# Mutating a minibinder against an RNA 2',3'-cyclic phosphodiesterase

The target is an RNA 2',3'-cyclic phosphodiesterase from Planctomycetia: MKPVRTFIAINLSSSARDAAESIMGDLAQCGDAVRTVHRENLHITLKFLGEIQIEETVNVCRVVTQAALMTPKFSVVASGTGAFPDRERLRVIWWGTTEGSEQLGALHDLIDQGLSNLGYPGETKKYHPHVTLARVRSRELDADQVRVVMDKYAEEPSVEFLAEEIVVYSSFLGPDGPRYEVVGRGQLG

The starting design is a 67-residue minibinder: MDKLFEKVKKAILEYAKKKGIKVDFDDEEDADKAYDVAEEMLDDKYGKDSDMAWIVFSLLDEYFFLQ

In silico complex, binder last:
């Protein structure tokens, strides 16, 4: 049996990736305790499945295709910086959404429901749409410098793009960061 | 079910036990402790500041904060 880490996402437009890259450039200057996401890997996760059997990806793609057909295209505005778990405990630095957050949540719920019908566990935590920009480690972290960058980008830039497609990705973790491969796509209605 | 994460969690718990440290993965207040134990374990196994640590940190991020 060959398991594959699988997640479902919306891609960013080229202009949104450019804006995210500017923020990540400043984050990268905060030192080796901060690792930014590769530009090509930027996305908004709709659902993370973890390791599933590769044979099951066909059914996941079917759920995604149906969810996409049921969902009209919608605008997303990427704006605002934040952190998980919070500003005082920096582990993941993210770029948020304003317009489109409710539609992203609805799409997440639709996919989560379809996957539950296949026997995948339903989500227990509240869905928080975001673009991961960087991960941090506590050792030698200059948290105040990271917060200065977060504040610099707290309101600008705001970048609008159209959500048109859901992508199912497989993810291959490595020491240089993950590598993603497309497993399937669903076009929004 | 994430078999890679379960292997990593088991390794962290075994290392913590050898060091007399108790880590509760069901308690979000213990998240920082889990990261600290993982970093020390990885330093011992791969040397200080190994890139392998970022794989483990990504898995912990997913577990505690991203799902």
């Amino acid at each position: 049996m060959k398991p594959v880490r699988t997640f479902i996402a919306i891609n960013l437009s080229s202009s949104a990736r450019d804006a995210a890259e500017s923020i990540m450039g400043d984050l990268a200057q905060c030192g080796d305790a901060v690792r930014t996401v590769h530009r090509e890997n930027l996305h908004i996760t709709l659902k993370f499945l973890g390791e599933i059997q590769i044979e099951e990806t066909v059914n996941v793609c079917r759920v995604v295709t149906q969810a996409a057909l049921m969902t009209p295209k919608f605008s997303v505005v990427a704006s605002g910086t934040g952190a998980f778990p919070d500003r005082e405990r920096l582990r993941v630095i993210w770029w948020g959404t304003t317009e489109g957050s409710e539609q992203l949540g609805a799409l997440h719920d639709l996919i989560d429901q379809g996957l539950s019908n296949l026997g995948y566990p339903g989500e227990t935590k509240k869905y928080h749409p975001h673009v991961t920009l960087a991960r941090v480690r506590s050792r030698e972290l200059d948290a105040d410098q990271v917060r200065v960058v977060m504040d610099k980008y707290a309101e600008e830039p705001s970048v609008e793009f159209l959500a048109e497609e859901i992508v199912v990705y497989s993810s291959f973790l490595g020491p240089d960061g993950p590598r993603y491969e497309v497993v399937g796509r669903g076009q929004l209605g | 079910m994430d078999k890679l994460f379960e292997k990593v969690k088991k390794a962290i718990l075994e290392y913590a036990k050898k060091k007399g440290i108790k880590v509760d993965f069901d308690d979000e207040e213990d998240a920082d402790k889990a990261y600290d134990v993982a970093e020390e374990m990885l330093d011992d196994k791969y040397g200080k500041d190994s890139d392998m640590a970022w794989i483990v940190f990504s898995l912990l991020d997913e577990y505690f904060f991203l799902q």

The target site is rich in positive charge, including Arg5, Arg35, Arg91, Arg135, Arg137 and Arg139, with nonpolar surface at Phe48, Phe84, Pro85 and Leu173. The binder meets it mainly through helices 2 and 3.

All structures here are computed, and each effect comes from comparing predicted interfaces rather than from measurement. Each candidate is made from the best design so far, the incumbent, and judged against it.

## D2E and F57Y

Does the candidate with D2E and F57Y gain or lose predicted affinity?

It loses predicted affinity. The binder's Asp2 forms a salt bridge with target Arg5, whereas the longer Glu2 finds no lasting partner. In helix 3, Tyr57 rests against target Arg137 as Phe57 does. The lost bridge is a plausible cause, though the mutations are not tested separately.

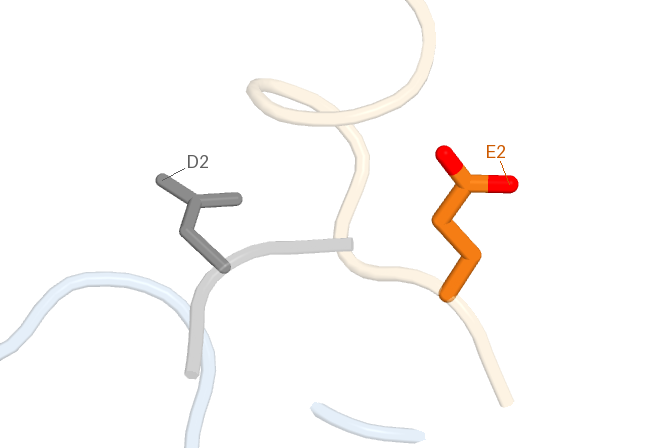
D2E, with the old binder laid onto the new pose, the old side chain gray and the new one orange; target residues, otherwise blue, are too distant to appear. These views use one predicted model apiece and draw its polar contacts as dashes; the text follows the consensus of the predictions, so the two can differ.

## L4F and K48R

Is modelled binding stronger or weaker with L4F and K48R?

Weaker. Binder position 4 keeps its backbone hydrogen bond to target Glu51. In the loop before helix 3, Arg48 gains a salt bridge with target Glu140 but brings positive charge near target Arg137 and Arg139. Repulsion may outweigh the bridge, or the bulkier Phe4 may contribute.

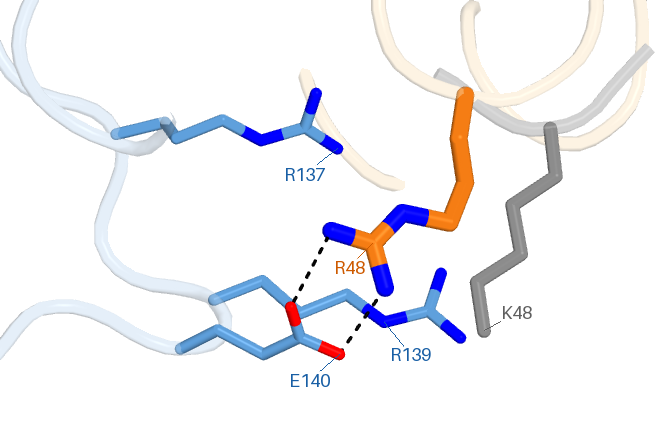
K48R beside target Arg137, Arg139 and Glu140.

## M1N and Y35Q

Are M1N and Y35Q predicted to hold the target more firmly than the incumbent does?

No, less firmly. The binder's first residue only grazes the target either way. In helix 2, Gln35 stays against target Arg91, reaches Arg137 and hydrogen-bonds to the target backbone at Val136 and Ser138. These gains do not explain the decline; perhaps an aromatic ring suits the flat end of that Arg91 better.

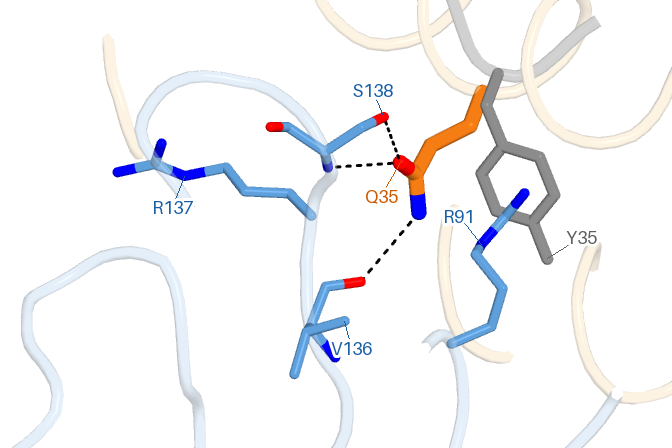
Y35Q with target Arg91, Val136, Arg137 and Ser138.

## F65M

Does F65M raise or lower the computed affinity?

It lowers it. Phe65, at the end of binder helix 3, lies against target Phe84, Pro85 and Arg91. Met65 lies instead against target Glu123 and Lys125. A rigid ring probably fits the phenylalanine and proline surface better than a flexible chain does.

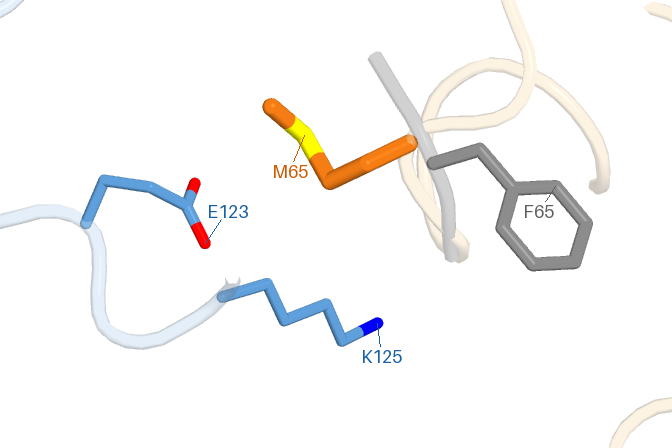
F65M near target Glu123 and Lys125, with the old binder laid onto the new pose.

## S58Q and Q67S

Which word fits predicted binding with S58Q and Q67S, stronger or weaker?

Stronger, by a wide margin, and this candidate becomes the incumbent. In helix 3, Gln58 keeps serine's contact with target Arg135 and extends to target Leu173 and Pro178. At the binder's tip, Gln67 leans on target Phe48, whereas Ser67 settles against target Val92 and Thr132, hydrogen-bonding to His130 and Thr132 and making a backbone hydrogen bond with Arg135. Longer reach at 58 and a compact hydroxyl at 67 may both help, but their shares are unknown.

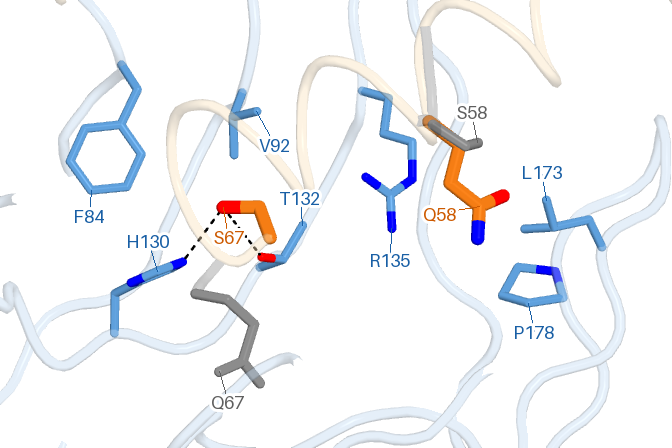
Q67S and S58Q among target Val92, His130, Thr132, Arg135, Leu173 and Pro178, with the old binder laid onto the new pose.

## D32Y

Does D32Y leave the target more firmly bound in the prediction?

Yes, more firmly, so it joins S58Q and Q67S in the incumbent. In helix 2, Tyr32 keeps aspartate's contact with target Arg89 but gives up its salt bridge to target Arg91. The binder's Glu39 takes over that bridge and gains contacts with target Arg137 and Ser138. The benefit may come from this rearrangement as much as from the ring.

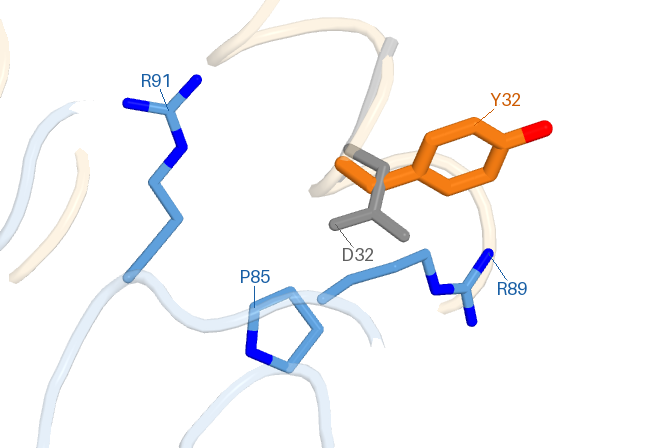
D32Y with target Pro85, Arg89 and Arg91.

## M1T

Is M1T expected to gain or lose affinity?

Neither; predicted affinity is about unchanged, and the incumbent stays. The binder's Met1 rests on target Tyr120 and Pro121, while Thr1 merely brushes target Glu51. That terminal packing appears to be worth little.

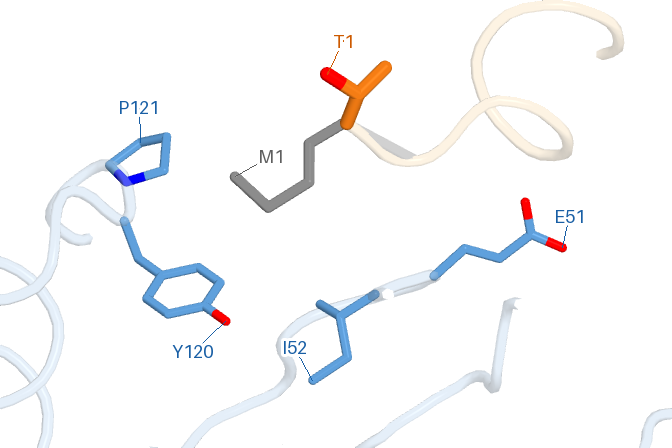
M1T with target Glu51, Ile52, Tyr120 and Pro121.

## D2F and Y63S

Do D2F and Y63S make modelled binding stronger or weaker?

Much weaker. The binder's uncharged Phe2 cannot replace the salt bridge from Asp2 to target Arg5, and close contact with target Gly50 and Glu51 fades. Position 63 in helix 3 hardly meets the target either way, although its ring could support the binder's fold. Either mutation may be responsible.

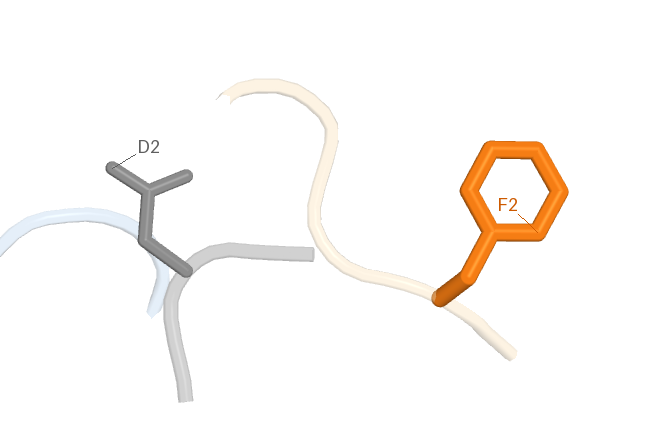
D2F, with the old binder laid onto the new pose and no target residue near enough to draw.

## Q58D

With Q58D, is the target predicted to be held more firmly?

No, far less firmly. The binder's Gln58 spans target Arg135, Leu173 and Gly177 and hydrogen-bonds to the backbone of target Gly174. Asp58 gains a salt bridge with target Arg135 but loses that loop. Reach and a hydrogen-bond donor seem to matter more here than complementary charge.

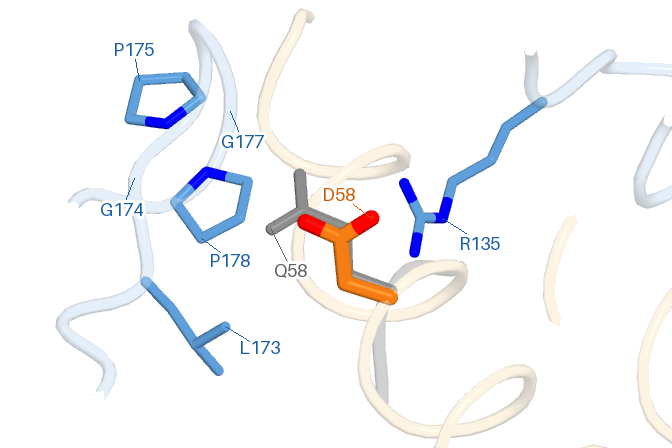
Q58D with target Arg135, Leu173, Gly174, Pro175, Gly177 and Pro178.

## K3R and K48A

Do K3R and K48A add to predicted affinity or reduce it?

Neither appreciably, so they are not kept. In helix 1, Arg3 gains a backbone hydrogen bond to target Glu51. The binder's Ala48 still touches target Arg139 but lacks lysine's salt bridge to target Glu140. That bridge looks dispensable, unless the mutations offset each other.

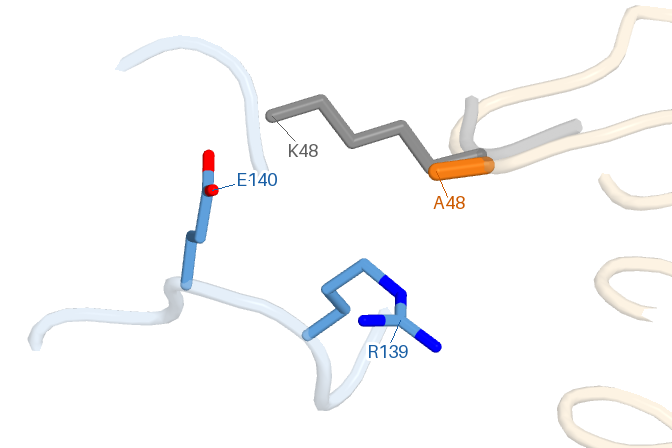
K48A beside target Arg139 and Glu140.

## E28D

Stronger or weaker: how does the E28D candidate bind in the model?

About equally, and the incumbent remains. In helix 2, Glu28 only skims target Lys125, while Asp28 lies against it and forms a salt bridge. The pairing may be too exposed to water to add much.

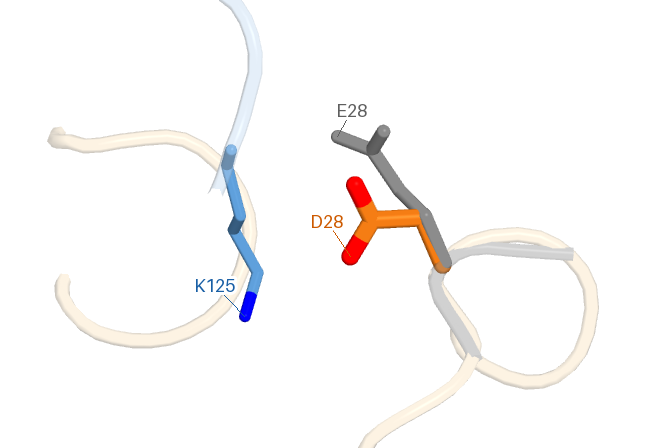
E28D beside target Lys125.

## A31V

Would A31V be expected to grip the target more firmly?

No, less firmly. Both alanine and valine at this helix 2 position scarcely reach target Pro85, so direct contacts do not explain the result. Branched valine generally suits helices less well, and a small shift could account for the binder's Glu39 no longer resting on target Arg137.

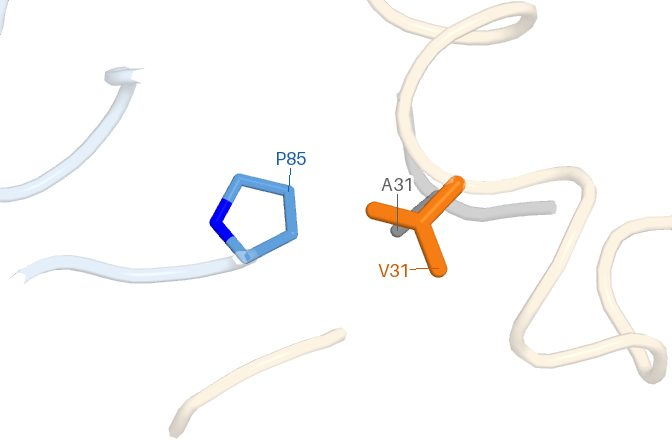
A31V near target Pro85.

## D49W and S67N

Is computed affinity gained or lost with D49W and S67N?

A great deal is lost. In the binder's loop, Trp49 spreads over target Asp32, Ala33, Arg137 and Glu140 but forfeits aspartate's salt bridges to target Arg35 and Arg137. The binder's Asn67 leaves serine's place by target His130 and Thr132 for backbone hydrogen bonds with target His43 and Thr45. Either loss could be costly.

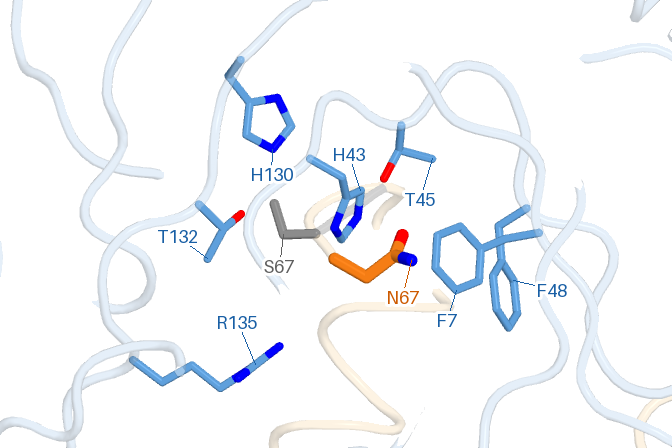
S67N with target His43, Thr45, His130, Thr132 and Arg135.

## D61R

Is predicted binding stronger or weaker after D61R?

Far weaker. Asp61 in helix 3 lies against target Val92 and Arg135 and forms a salt bridge with the latter. Arg61 loses that arginine and hydrogen-bonds to target His130 and Thr132 instead, while the binder's Asp49 loses its bridge to target Arg137. Reversing a charge on so positive a surface probably costs more than the new bonds return.

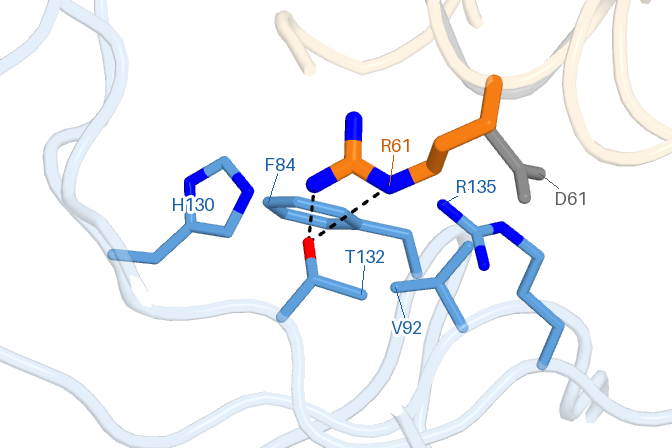
D61R with target Phe84, Val92, His130, Thr132 and Arg135.

## F57Y and E62I

Do F57Y and E62I give a firmer modelled hold than the incumbent's?

No, about as firm, and neither is carried forward. The binder's Tyr57 preserves the ring contact with target Arg137. Further along helix 3, Ile62 loses glutamate's salt bridge to target Arg5 but stays against target Phe48. This suggests that position 57 accepts either ring and that packing may suffice at 62.

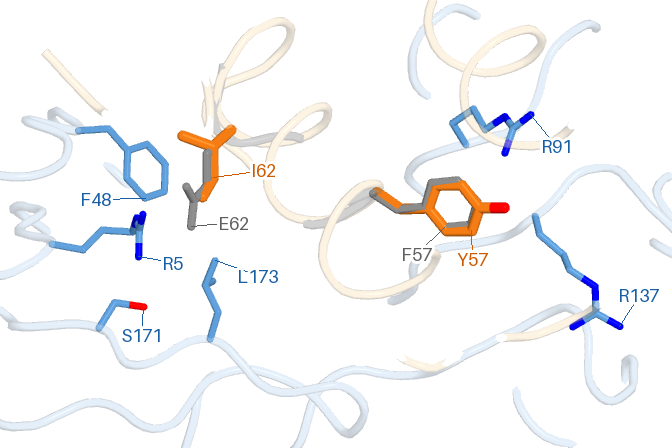
E62I and F57Y with target Arg5, Phe48, Arg91, Arg137, Ser171 and Leu173.

## K48Q and F64M

Does predicted affinity rise or fall with K48Q and F64M?

It falls. The binder's Gln48 trades the salt bridge with target Glu140 for a hydrogen bond to target Arg139, and position 64 in helix 3 remains at the fringe of target Lys125. Since the Ala48 candidate tolerates losing that bridge, the cause may lie elsewhere, perhaps in the binder's Gln58 losing its hydrogen bond to target Gly174.

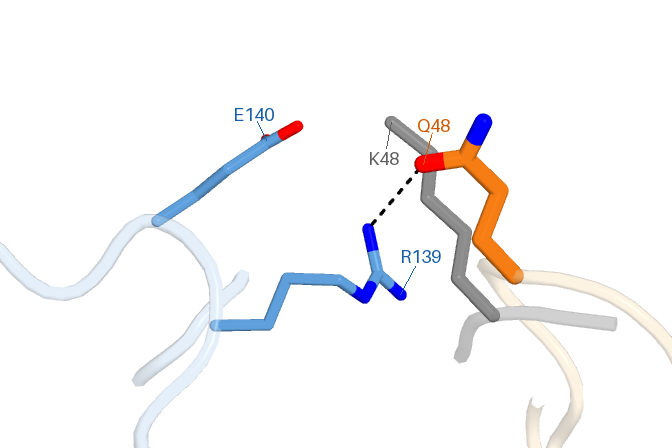
K48Q beside target Arg139 and Glu140.

## F57D and L66V

Should we expect stronger or weaker binding from F57D and L66V?

Weaker, the prediction says. The binder's Asp57 replaces ring packing against target Arg137 with a salt bridge. In the tail, the shorter Val66 still touches target Thr45 but loses leucine's backbone hydrogen bond to it and its contact with target Tyr127. The new charge pair apparently fails to cover these losses, though neither mutation is isolated.

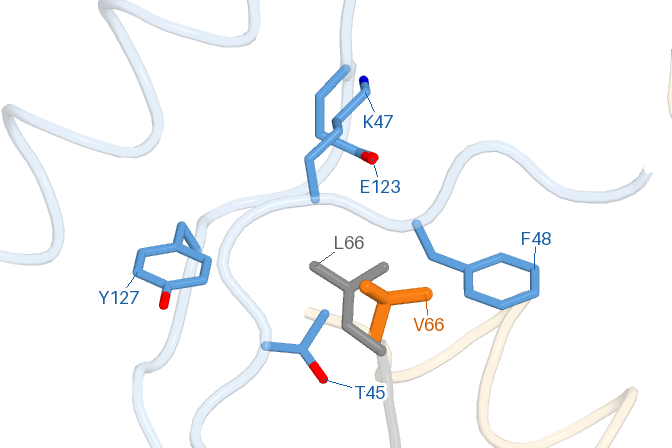
L66V with target Thr45, Lys47, Phe48, Glu123 and Tyr127.

## What does this target want from a binder?

The best design carries D32Y, S58Q and Q67S, has a confidently modelled interface, and is predicted to bind far better than the start: MDKLFEKVKKAILEYAKKKGIKVDFDDEEDAYKAYDVAEEMLDDKYGKDSDMAWIVFQLLDEYFFLS

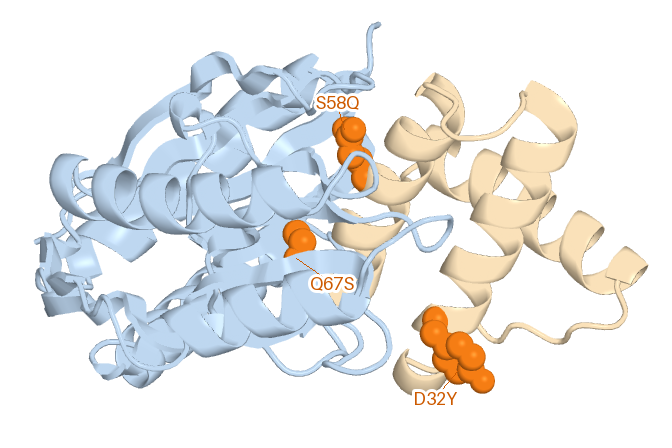
The whole final complex, with the target pale blue, the binder pale orange and side chains that differ from the start as orange spheres.

The predictions favor well-placed acids facing the target's arginines. The clearest case is binder Asp61 against target Arg135. Paired mutations also point to Asp2 against target Arg5 and Asp49 against target Arg35 and Arg137. The binder's Asp36, Glu39 and Asp43 add salt bridges that go untested, as does the broad packing of its Trp54 and Ile55.

Between the charges, the predictions favor rings: Phe65 on target Phe84 and Pro85, Tyr32 on target Arg89, and probably aromatics at binder positions 35 and 57. They also favor a long, neutral hydrogen-bond donor at 58 to reach the target's Gly174 loop and, less certainly, a small hydroxyl at 67 beside target His130 and Thr132.

Binder positions 1, 3, 28, 48 and 62 appear to tolerate some substitutions. The predictions disfavor positive charge at 61, valine at 31 and methionine at 65, and they caution against trading a good fit for an extra salt bridge, as aspartate does at 58.